The target was competence protein ComFB: MLNISNYYERLVIDQLWRLAEQADEPFSQAFQEDVACLALNKLPPCYVRNTIDKGINVNEQQYQEMAGAVDIAVEQAIQQVLRRPREHRND

The starting nanobody, numbered sequentially along its chain, was: QLQLVESGGGLVQAGGSMRLSCAASGSFGFLAMGWHRQAPGKQRELVAAIFSRLTDYDDSVKGRFTISRDNTKNTVYLQMNSLKVEDTAVYYCARFSLSGDYTLPYWGQGTQVTVSS

Predicted structure:
Amino acid sequence: MLNISNYYERLVIDQLWRLAEQADEPFSQAFQEDVACLALNKLPPCYVRNTIDKGINVNEQQYQEMAGAVDIAVEQAIQQVLRRPREHRND
Amino acid sequence: QLQLVESGGGLVQAGGSMRLSCAASGSFGFLAMGWHRQAPGKQRELVAAIFSRLTDYDDSVKGRFTISRDNTKNTVYLQMNSLKVEDTAVYYCARFSLSGDYTLPYWGQGTQVTVSS
């Protein structure tokens, strides 16, 4: 098994945590996974061996660009997962 | 226990305005709300949704409808301007359960909006 990871996974998880804090409620595993998958699929690949070393080597401009892309991708993913809920049969 | 109470529907002339209200009660969890509508013979469709400060609108209502909320009253509003006859429908408030199954929201009872020409 290779020790590699996508650095954007950490950034997406951090953004979801901030949103859950604003909502003052936990997000279910299913909601988080659906949003994270959609958001990560909108982001360019950024695979690294060590996410701590990647964070140290990213300058402020690069970080702000990555954070901005994550914010947009997560926003779009949330809009997508909430757009078409299943209709309740007893409506 | 979450309960949703809708109000504000009725009869209005085309070109007019109307504001729907949806008051939520029960335990807090009140950040993912929406309005849907169902015209006779059609499927229920999303009109507007709000999550935290994120809003989303169906293309047919963009620029005419505004979703907003007042967290101090646990109330979500739908301001409907420049109403058209095709906006005639039963409007339902929805609350998404982000801690549970978000694909099965809690629905209100619905309020009739009728736009006359």
């Amino acid at each position: 098994m290779l020790n590699i990871s996508n650095y954007y996974e950490r950034l997406v998880i951090d953004q979801l945590w901030r949103l859950a804090e604003q909502a003052d409620e936990p997000f279910s595993q299913a909601f988080q996974e659906d949003v994270a998958c959609l958001a990560l699929n909108k982001l360019p690949p950024c695979y690294v061996r060590n996410t701590i070393d990647k964070g140290i080597n990213v300058n402020e401009q690069q970080y702000q660009e990555m954070a901005g892309a994550v914010d947009i991708a997560v926003e779009q993913a949330i809009q997508q997962v909430l757009r078409r809920p299943r209709e309740h049969r007893n409506d | 226990q979450l309960q949703l109470v809708e109000s504000g529907g009725g009869l209005v002339q085309a070109g007019g305005s109307m504001r729907l209200s949806c008051a939520a009660s029960g335990s807090f969890g009140f950040l993912a709300m929406g309005w849907h509508r169902q015209a006779p013979g059609k499927q229920r469709e999303l009109v507007a949704a709000i999550f935290s400060r994120l809003t989303d609108y169906d293309d047919s209502v963009k620029g005419r409808f505004t979703i907003s909320r007042d967290n101090t009253k646990n109330t979500v509003y739908l301001q409907m301007n420049s109403l058209k006859v095709e906006d005639t429908a039963v409007y339902y408030c929805a609350r998404f359960s982000l801690s549970g199954d978000y694909t099965l929201p809690y629905w209100g009872q619905g309020t009739q909006v009728t736009v006359s020409s």

All structures and binding outcomes here are computed predictions, with no affinity measurements behind them.

## Candidate 1: positions 51 and 104

Mutating the binder from F to N at position 51 and L to P at position 104 gave a predicted loss against the starting design, the first reference. In CDR2, F51 had rested against target L19, F27 and I78, while L104 in CDR3 lay along target R86. The candidate had no reliable pose. A polar amide may suit that hydrophobic patch poorly, and proline may distort CDR3, but neither effect was isolated.

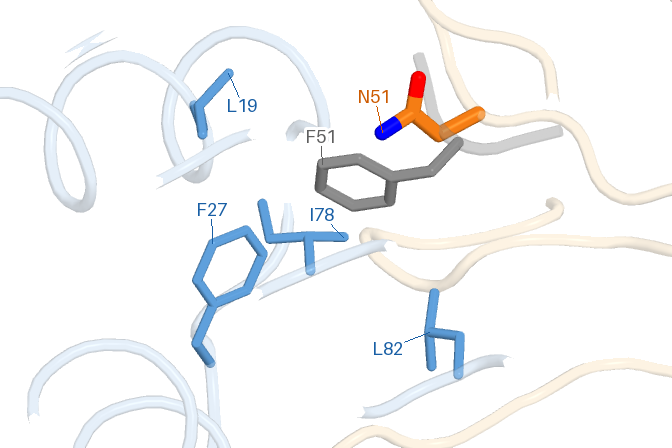
F to N at position 51, overlaid on the reference pose near target L19, F27 and I78, with the old side chain gray, the new one orange and target residues blue. Throughout, dashed lines are the polar contacts of just the one model drawn; some don't hold up in repeat predictions, and the text doesn't count them.

## Candidate 2: position 102

With Y to I at position 102, the nanobody was less likely to bind, by the model. This CDR3 tyrosine had contacted target F31, D34 and V81 and hydrogen-bonded to D34. No dependable complex emerged, but isoleucine is shorter and has no hydroxyl, so it probably could not serve both the hydrophobic and the acidic neighbors.

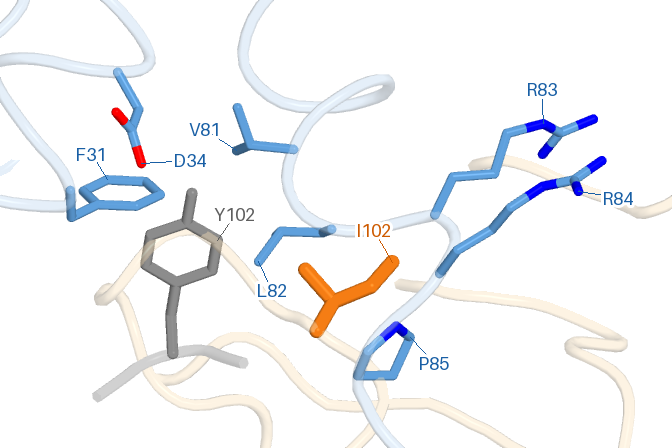
Y to I at position 102, overlaid on the reference pose near target F31, D34 and V81.

## Candidate 3: positions 98 and 104

Together, L to V at position 98 and L to I at position 104 were expected to hurt. Binder L98 had nestled against target F27 and F31, its backbone bonded to S28, and binder L104 had met target R86. The new pose was uncertain. Both mutations kept the hydrophobic character but moved the branch point nearer the backbone, suggesting that shape mattered at one or both CDR3 sites.

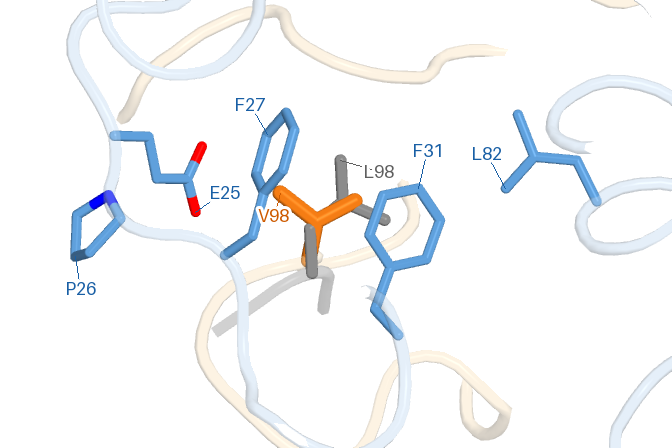
L to V at position 98, beside target P26, F27 and F31.

## Candidate 4: position 102

Y to K at position 102 brought a large predicted loss. Lysine could in principle pair with target D34, but the candidate could not be placed with confidence. Any such attraction apparently failed to make up for removing the ring from target F31 and V81.

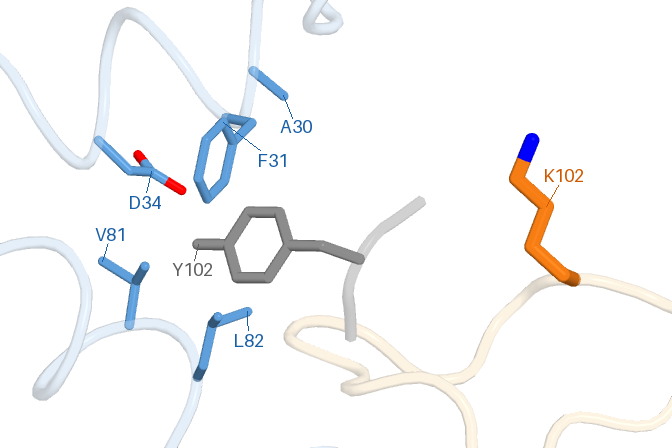
Y to K at position 102, overlaid on the reference pose near target F31, D34 and V81.

## Candidate 5: position 96

F to Y at position 96 was expected to help, and this candidate became the reference. The CDR3 ring kept its place against target L82 and P85, while the added hydroxyl bonded to the backbone of L82. Elsewhere, binder S99 gained a backbone hydrogen bond to target E25, and binder L104 reached target H88. The benefit plausibly came from adding a polar anchor without giving up any packing.

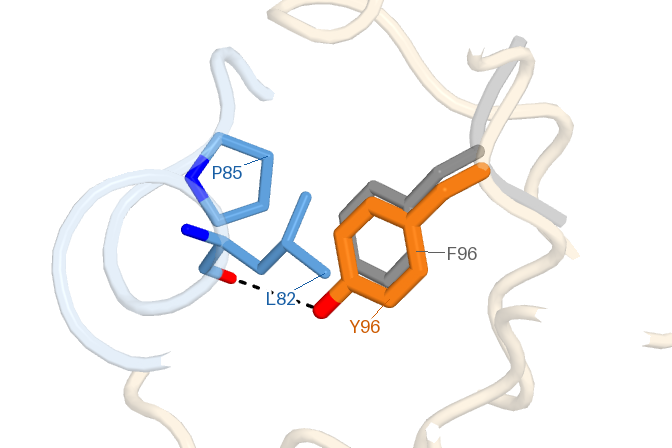
F to Y at position 96, beside target L82 and P85.

## Candidate 6: position 102

On the reference carrying Y96, Y to K at position 102 made binding far less likely, by the model. The tyrosine had touched target A30, F31, D34 and V81, with a hydrogen bond to D34, whereas lysine again yielded no trustworthy pose. The improvement at position 96 evidently had not made this ring dispensable.

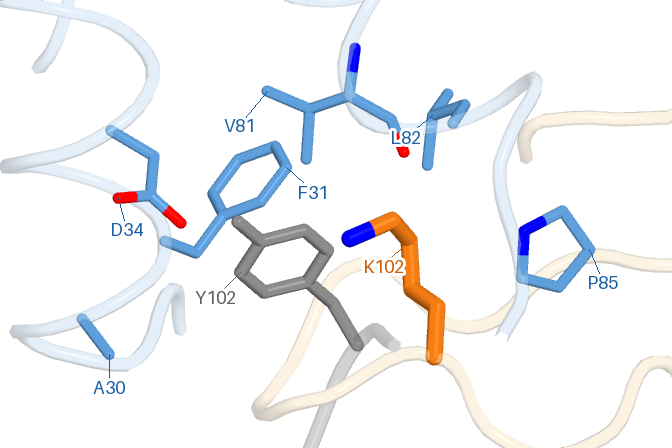
Y to K at position 102, beside target A30, F31, D34 and V81.

## Candidate 7: positions 30 and 31

In CDR1, F to N at position 30 and L to S at position 31 produced a predicted gain, and both were carried forward. Binder F30 had lacked a stable partner, but N30 hydrogen-bonded to the backbone of target Q22 and leaned on A23. Binder L31 had contacted that alanine, while S31 only grazed target E25.

Binder F51 also reached target A23, although binder L98 lost a backbone hydrogen bond to target S28. Smaller polar residues may fit this helix end better, but the credit belongs to the pair.

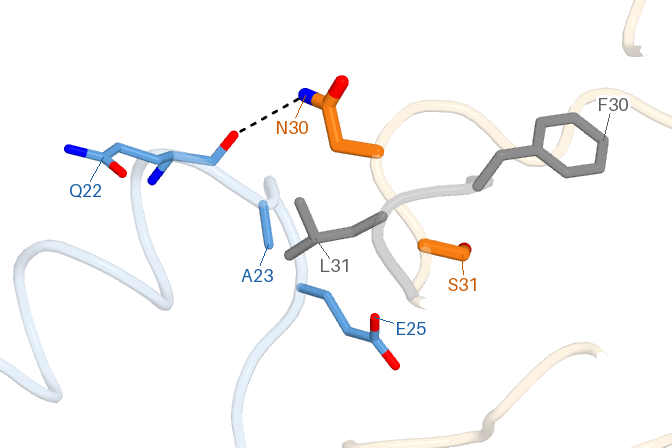
F to N at position 30 and L to S at position 31 near target Q22, A23 and E25, with the old binder overlaid on the new pose.

## Candidate 8: position 51

F to V at position 51 was expected to hurt badly. Where the ring had pressed against target A23, F27 and I78, valine only brushed L19, F27 and I78. Binder L46, S52 and L54 picked up contacts, but the hydrogen bonds from binder N30 to target Q22 and binder T55 to target Q79 disappeared, as did the salt bridge from binder D56 to target R83. The smaller side chain probably let the surrounding interface shift.

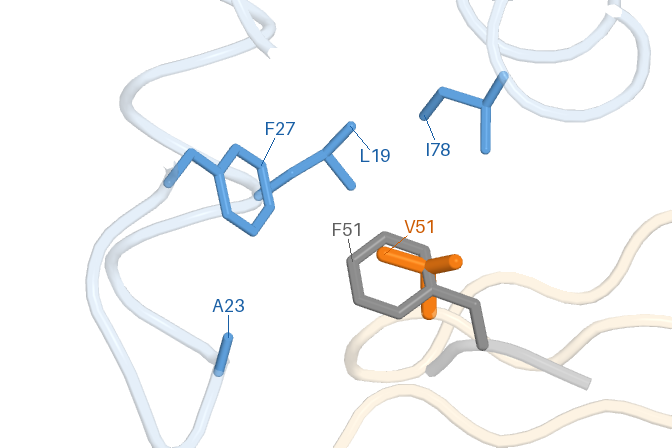
F to V at position 51, beside target L19, A23, F27 and I78.

## Candidate 9: positions 58 and 100

A large predicted loss followed D to W at position 58 and G to S at position 100. In CDR2, D58 had only skimmed target R83, while the backbone of G100 in CDR3 had bonded to target S28. Without a reliable pose, the cause stayed open: tryptophan may have been too bulky, or the loop may have needed glycine's flexibility.

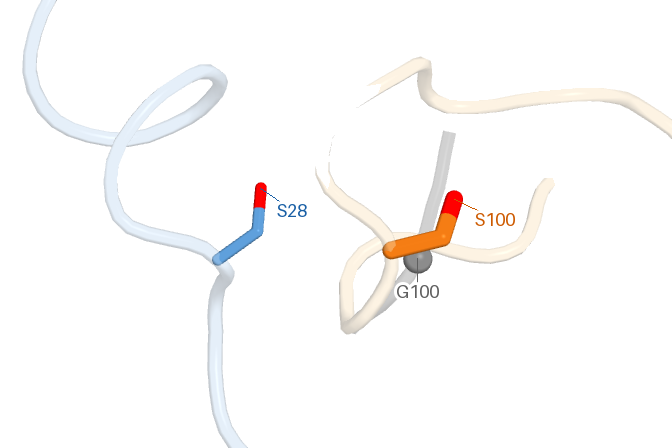
G to S at position 100, beside target S28.

## Candidate 10: position 55

T to Q at position 55 left the nanobody less likely to bind, by the model. With either residue, the CDR2 backbone hydrogen-bonded to target Q79, so the contacts did not explain the result.

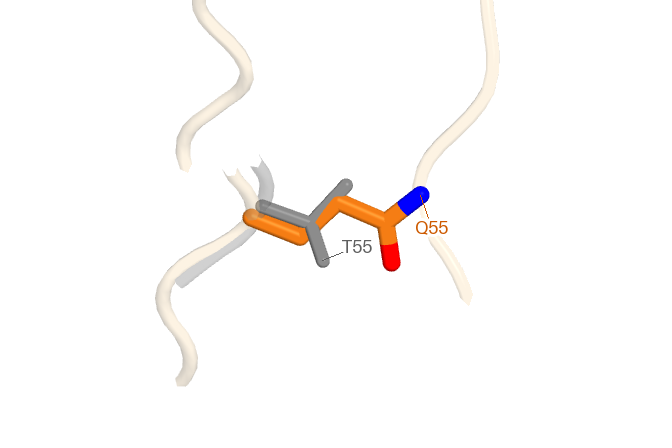
T to Q at position 55, with no target residue close enough to draw.

## Candidate 11: positions 51 and 101

Combining F to L at position 51 with D to E at position 101 caused a large predicted loss. Binder F51 had covered target A23, F27 and I78, whereas binder D101 had made only glancing contact with target R86. No convincing complex formed. Leucine may have filled the patch less well than a ring, in line with the valine result, though the longer glutamate could also have contributed.

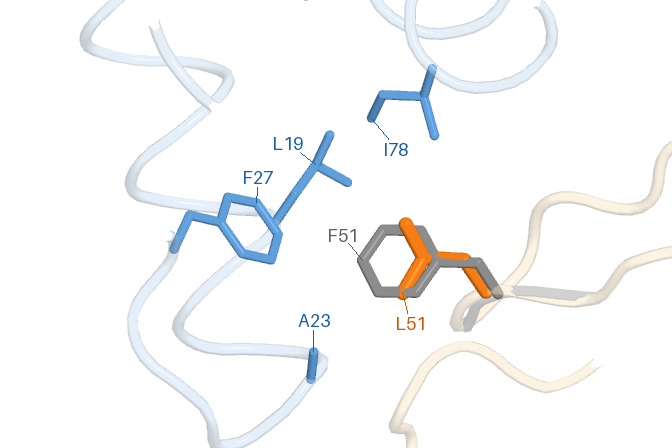
F to L at position 51, beside target L19, A23, F27 and I78.

## Candidate 12: positions 30 and 97

N to D at position 30 with S to G at position 97 was expected to hurt considerably. Binder N30 had bonded to the backbone of target Q22 and touched A23, while binder S97 had scarcely met target E25. The new arrangement was unresolved. Aspartate cannot donate a side-chain hydrogen bond as asparagine does, and glycine may have loosened CDR3; either could account for the result.

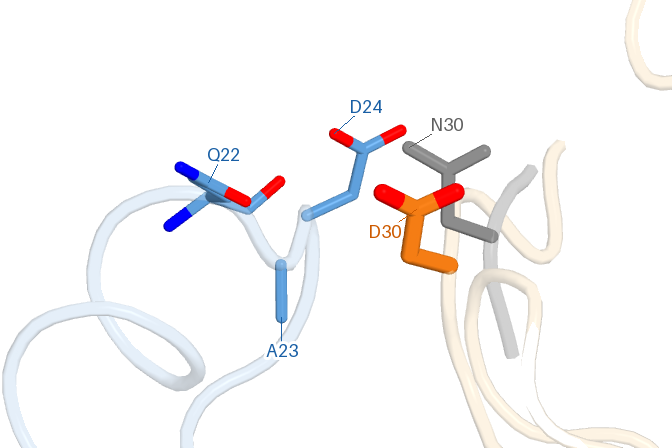
N to D at position 30, beside target Q22, A23 and D24.

## Candidate 13: positions 52 and 54

With S to L at position 52 and L to H at position 54, the nanobody was more likely to bind, by the model, and became the reference. Binder S52 had hardly reached target Q22, but L52 settled against both Q22 and A23. Binder H54 kept leucine's contact with target E75 and added a hydrogen bond to it. More packing surface and a polar partner for the acid may both have helped, though these CDR2 mutations were not tested separately.

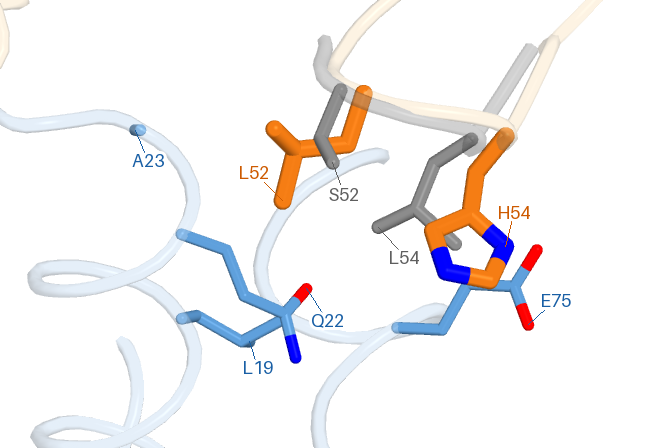
S to L at position 52 and L to H at position 54, beside target Q22, A23 and E75.

## Candidate 14: position 103

T to V at position 103 led to a large predicted loss. This CDR3 threonine had hydrogen-bonded to target R86 through both backbone and side chain, and the valine candidate had no credible pose. Valine is similar in shape but has a methyl in place of the hydroxyl, which suggests that the hydroxyl was important.

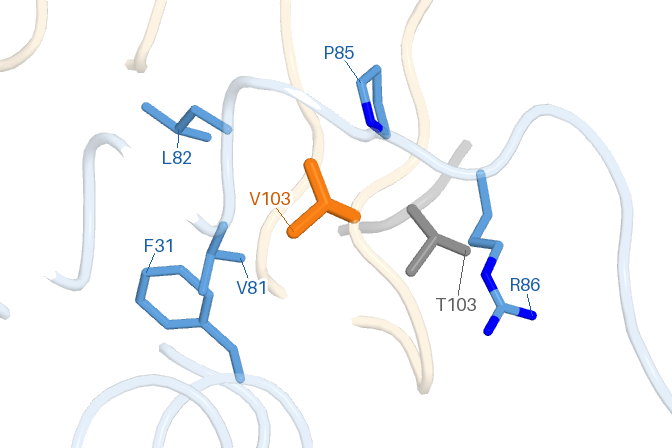
T to V at position 103, beside target P85 and R86.

## Candidate 15: positions 96 and 104

Y to F at position 96 and L to Y at position 104 made binding much less likely, by the model. Binder F96 still touched target L82 but lost the hydrogen bond and the contact with P85. Binder L104 had lain against target R86, H88 and R89, whereas Y104 merely skirted E87 and R89.

Target R86 also lost its salt bridge with binder D101 and its bond to the side chain of binder T103, and binder W107 left target P85. Undoing Y96 probably cost something, and the larger residue at 104 may have further unsettled the hold on this target loop.

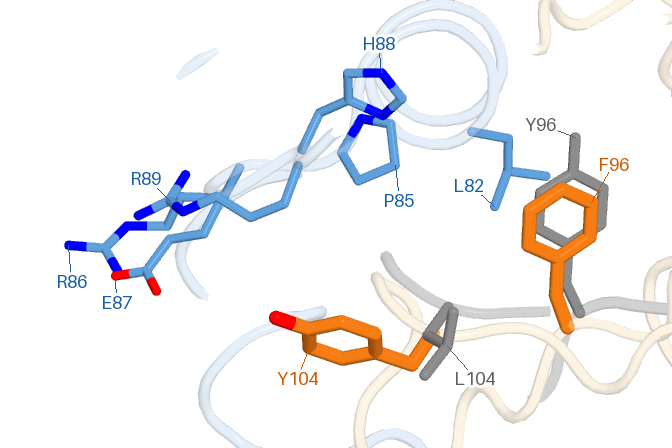
Y to F at position 96 and L to Y at position 104, beside target L82 and P85 through R89.

## Candidate 16: positions 58 and 96

D to Y at position 58 plus Y to I at position 96 was expected to hurt substantially. Binder D58 had lightly touched target R83, and Y58 found no lasting partner. Binder I96 stayed against target L82, without the hydrogen bond or the P85 contact.

Binder Y102 and T103 gained some packing, but binder H36 left target P85, and binder R44 and G100 lost backbone bonds to target E87 and S28, respectively. The pattern again pointed toward tyrosine at 96, without clearing position 58.

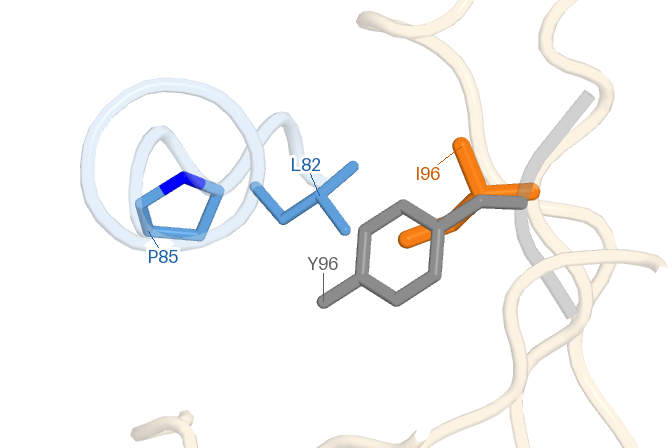
Y to I at position 96, beside target L82 and P85.

## Candidate 17: position 52

For L to R at position 52, the predicted loss was large. Leucine had fitted against target Q22 and A23, while arginine gave no dependable pose. A long, charged side chain may be hard to accommodate on this helix surface, which had accepted both serine and leucine.

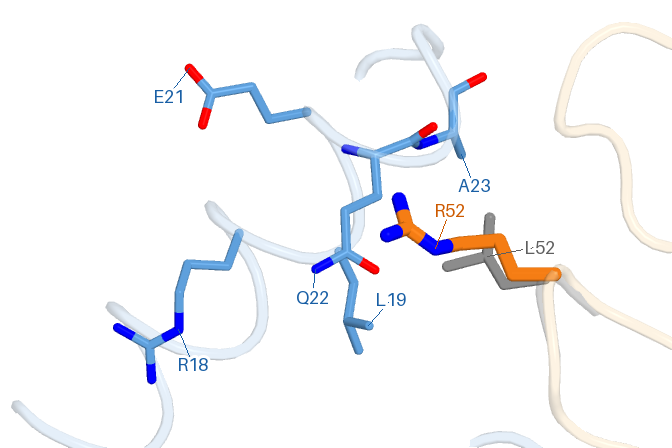
L to R at position 52, overlaid on the reference pose near target R18, Q22 and A23.

## Candidate 18: positions 32 and 105

After A to W at position 32 and P to M at position 105, binding was far less likely, by the model. A32 in CDR1 had just reached target L82, and P105 in CDR3 had rested on target P85. The candidate's placement was uncertain. Tryptophan may have crowded the interface, or removing proline may have relaxed a useful loop shape.

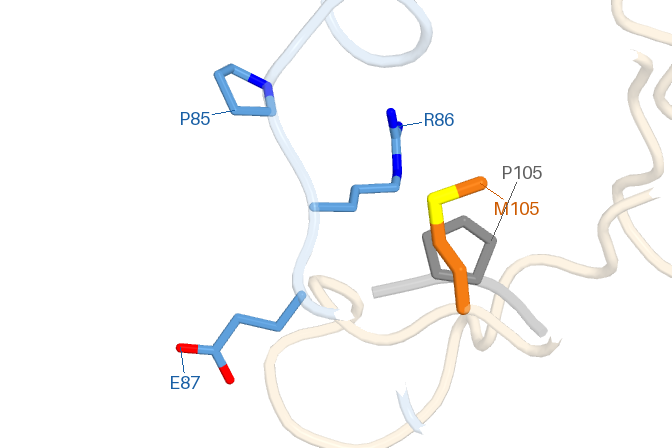
P to M at position 105, beside target P85, R86 and E87.

## Candidate 19: positions 96 and 104

Y to D at position 96 and L to I at position 104 were expected to hurt severely. Binder Y96 had engaged target L82 and P85, and binder L104 had spanned target R86, H88 and R89. No reliable pose remained. Aspartate would put a charge beside nonpolar residues and could not donate tyrosine's hydrogen bond, a plausible cause, although isoleucine's share was unknown.

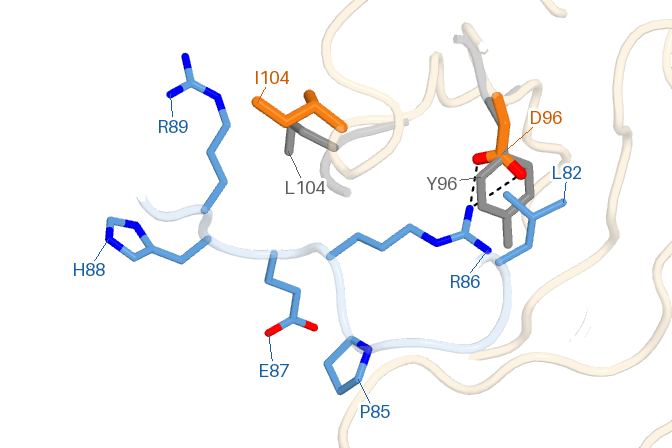
Y to D at position 96 and L to I at position 104, beside target L82 and P85 through R89.

## The resulting design

Candidate 13 was the best overall: QLQLVESGGGLVQAGGSMRLSCAASGSFGNSAMGWHRQAPGKQRELVAAIFLRHTDYDDSVKGRFTISRDNTKNTVYLQMNSLKVEDTAVYYCARYSLSGDYTLPYWGQGTQVTVSS

It carried F to N at position 30, L to S at position 31, S to L at position 52, L to H at position 54 and F to Y at position 96. Together they gave a large predicted gain over the start, with moderate confidence in the modelled interface.

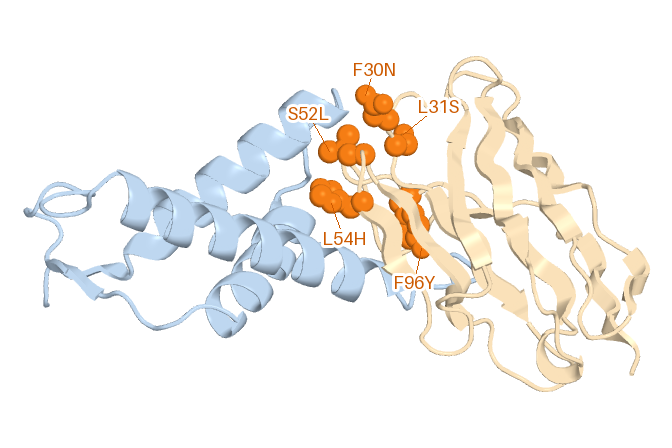
The final complex, with the target pale blue, the binder pale orange and side chains that differ from the start as orange spheres.

Against ComFB, the predictions favored aromatic anchors on the binder: F51 on the hydrophobic patch around target F27 and I78, Y96 on target L82 and P85, and Y102 among target F31, D34 and V81. Both tyrosines combined packing with a hydrogen bond. Along the target loop from P85 to R89, the predictions favored a hydroxyl-bearing threonine at binder position 103. Binder L98, G100, L104 and P105 also looked worth keeping, though they were changed only in pairs.

Around those anchors, the preferred binder combinations were the small polar N30 and S31 near target Q22 to E25, and hydrophobic L52 on target Q22 and A23 with hydrogen-bonding H54 at target E75. The predictions argued against replacing the anchor rings, placing a positive charge at binder position 52 or 102, and assuming that a similar side chain, such as valine for threonine, is a safe substitute.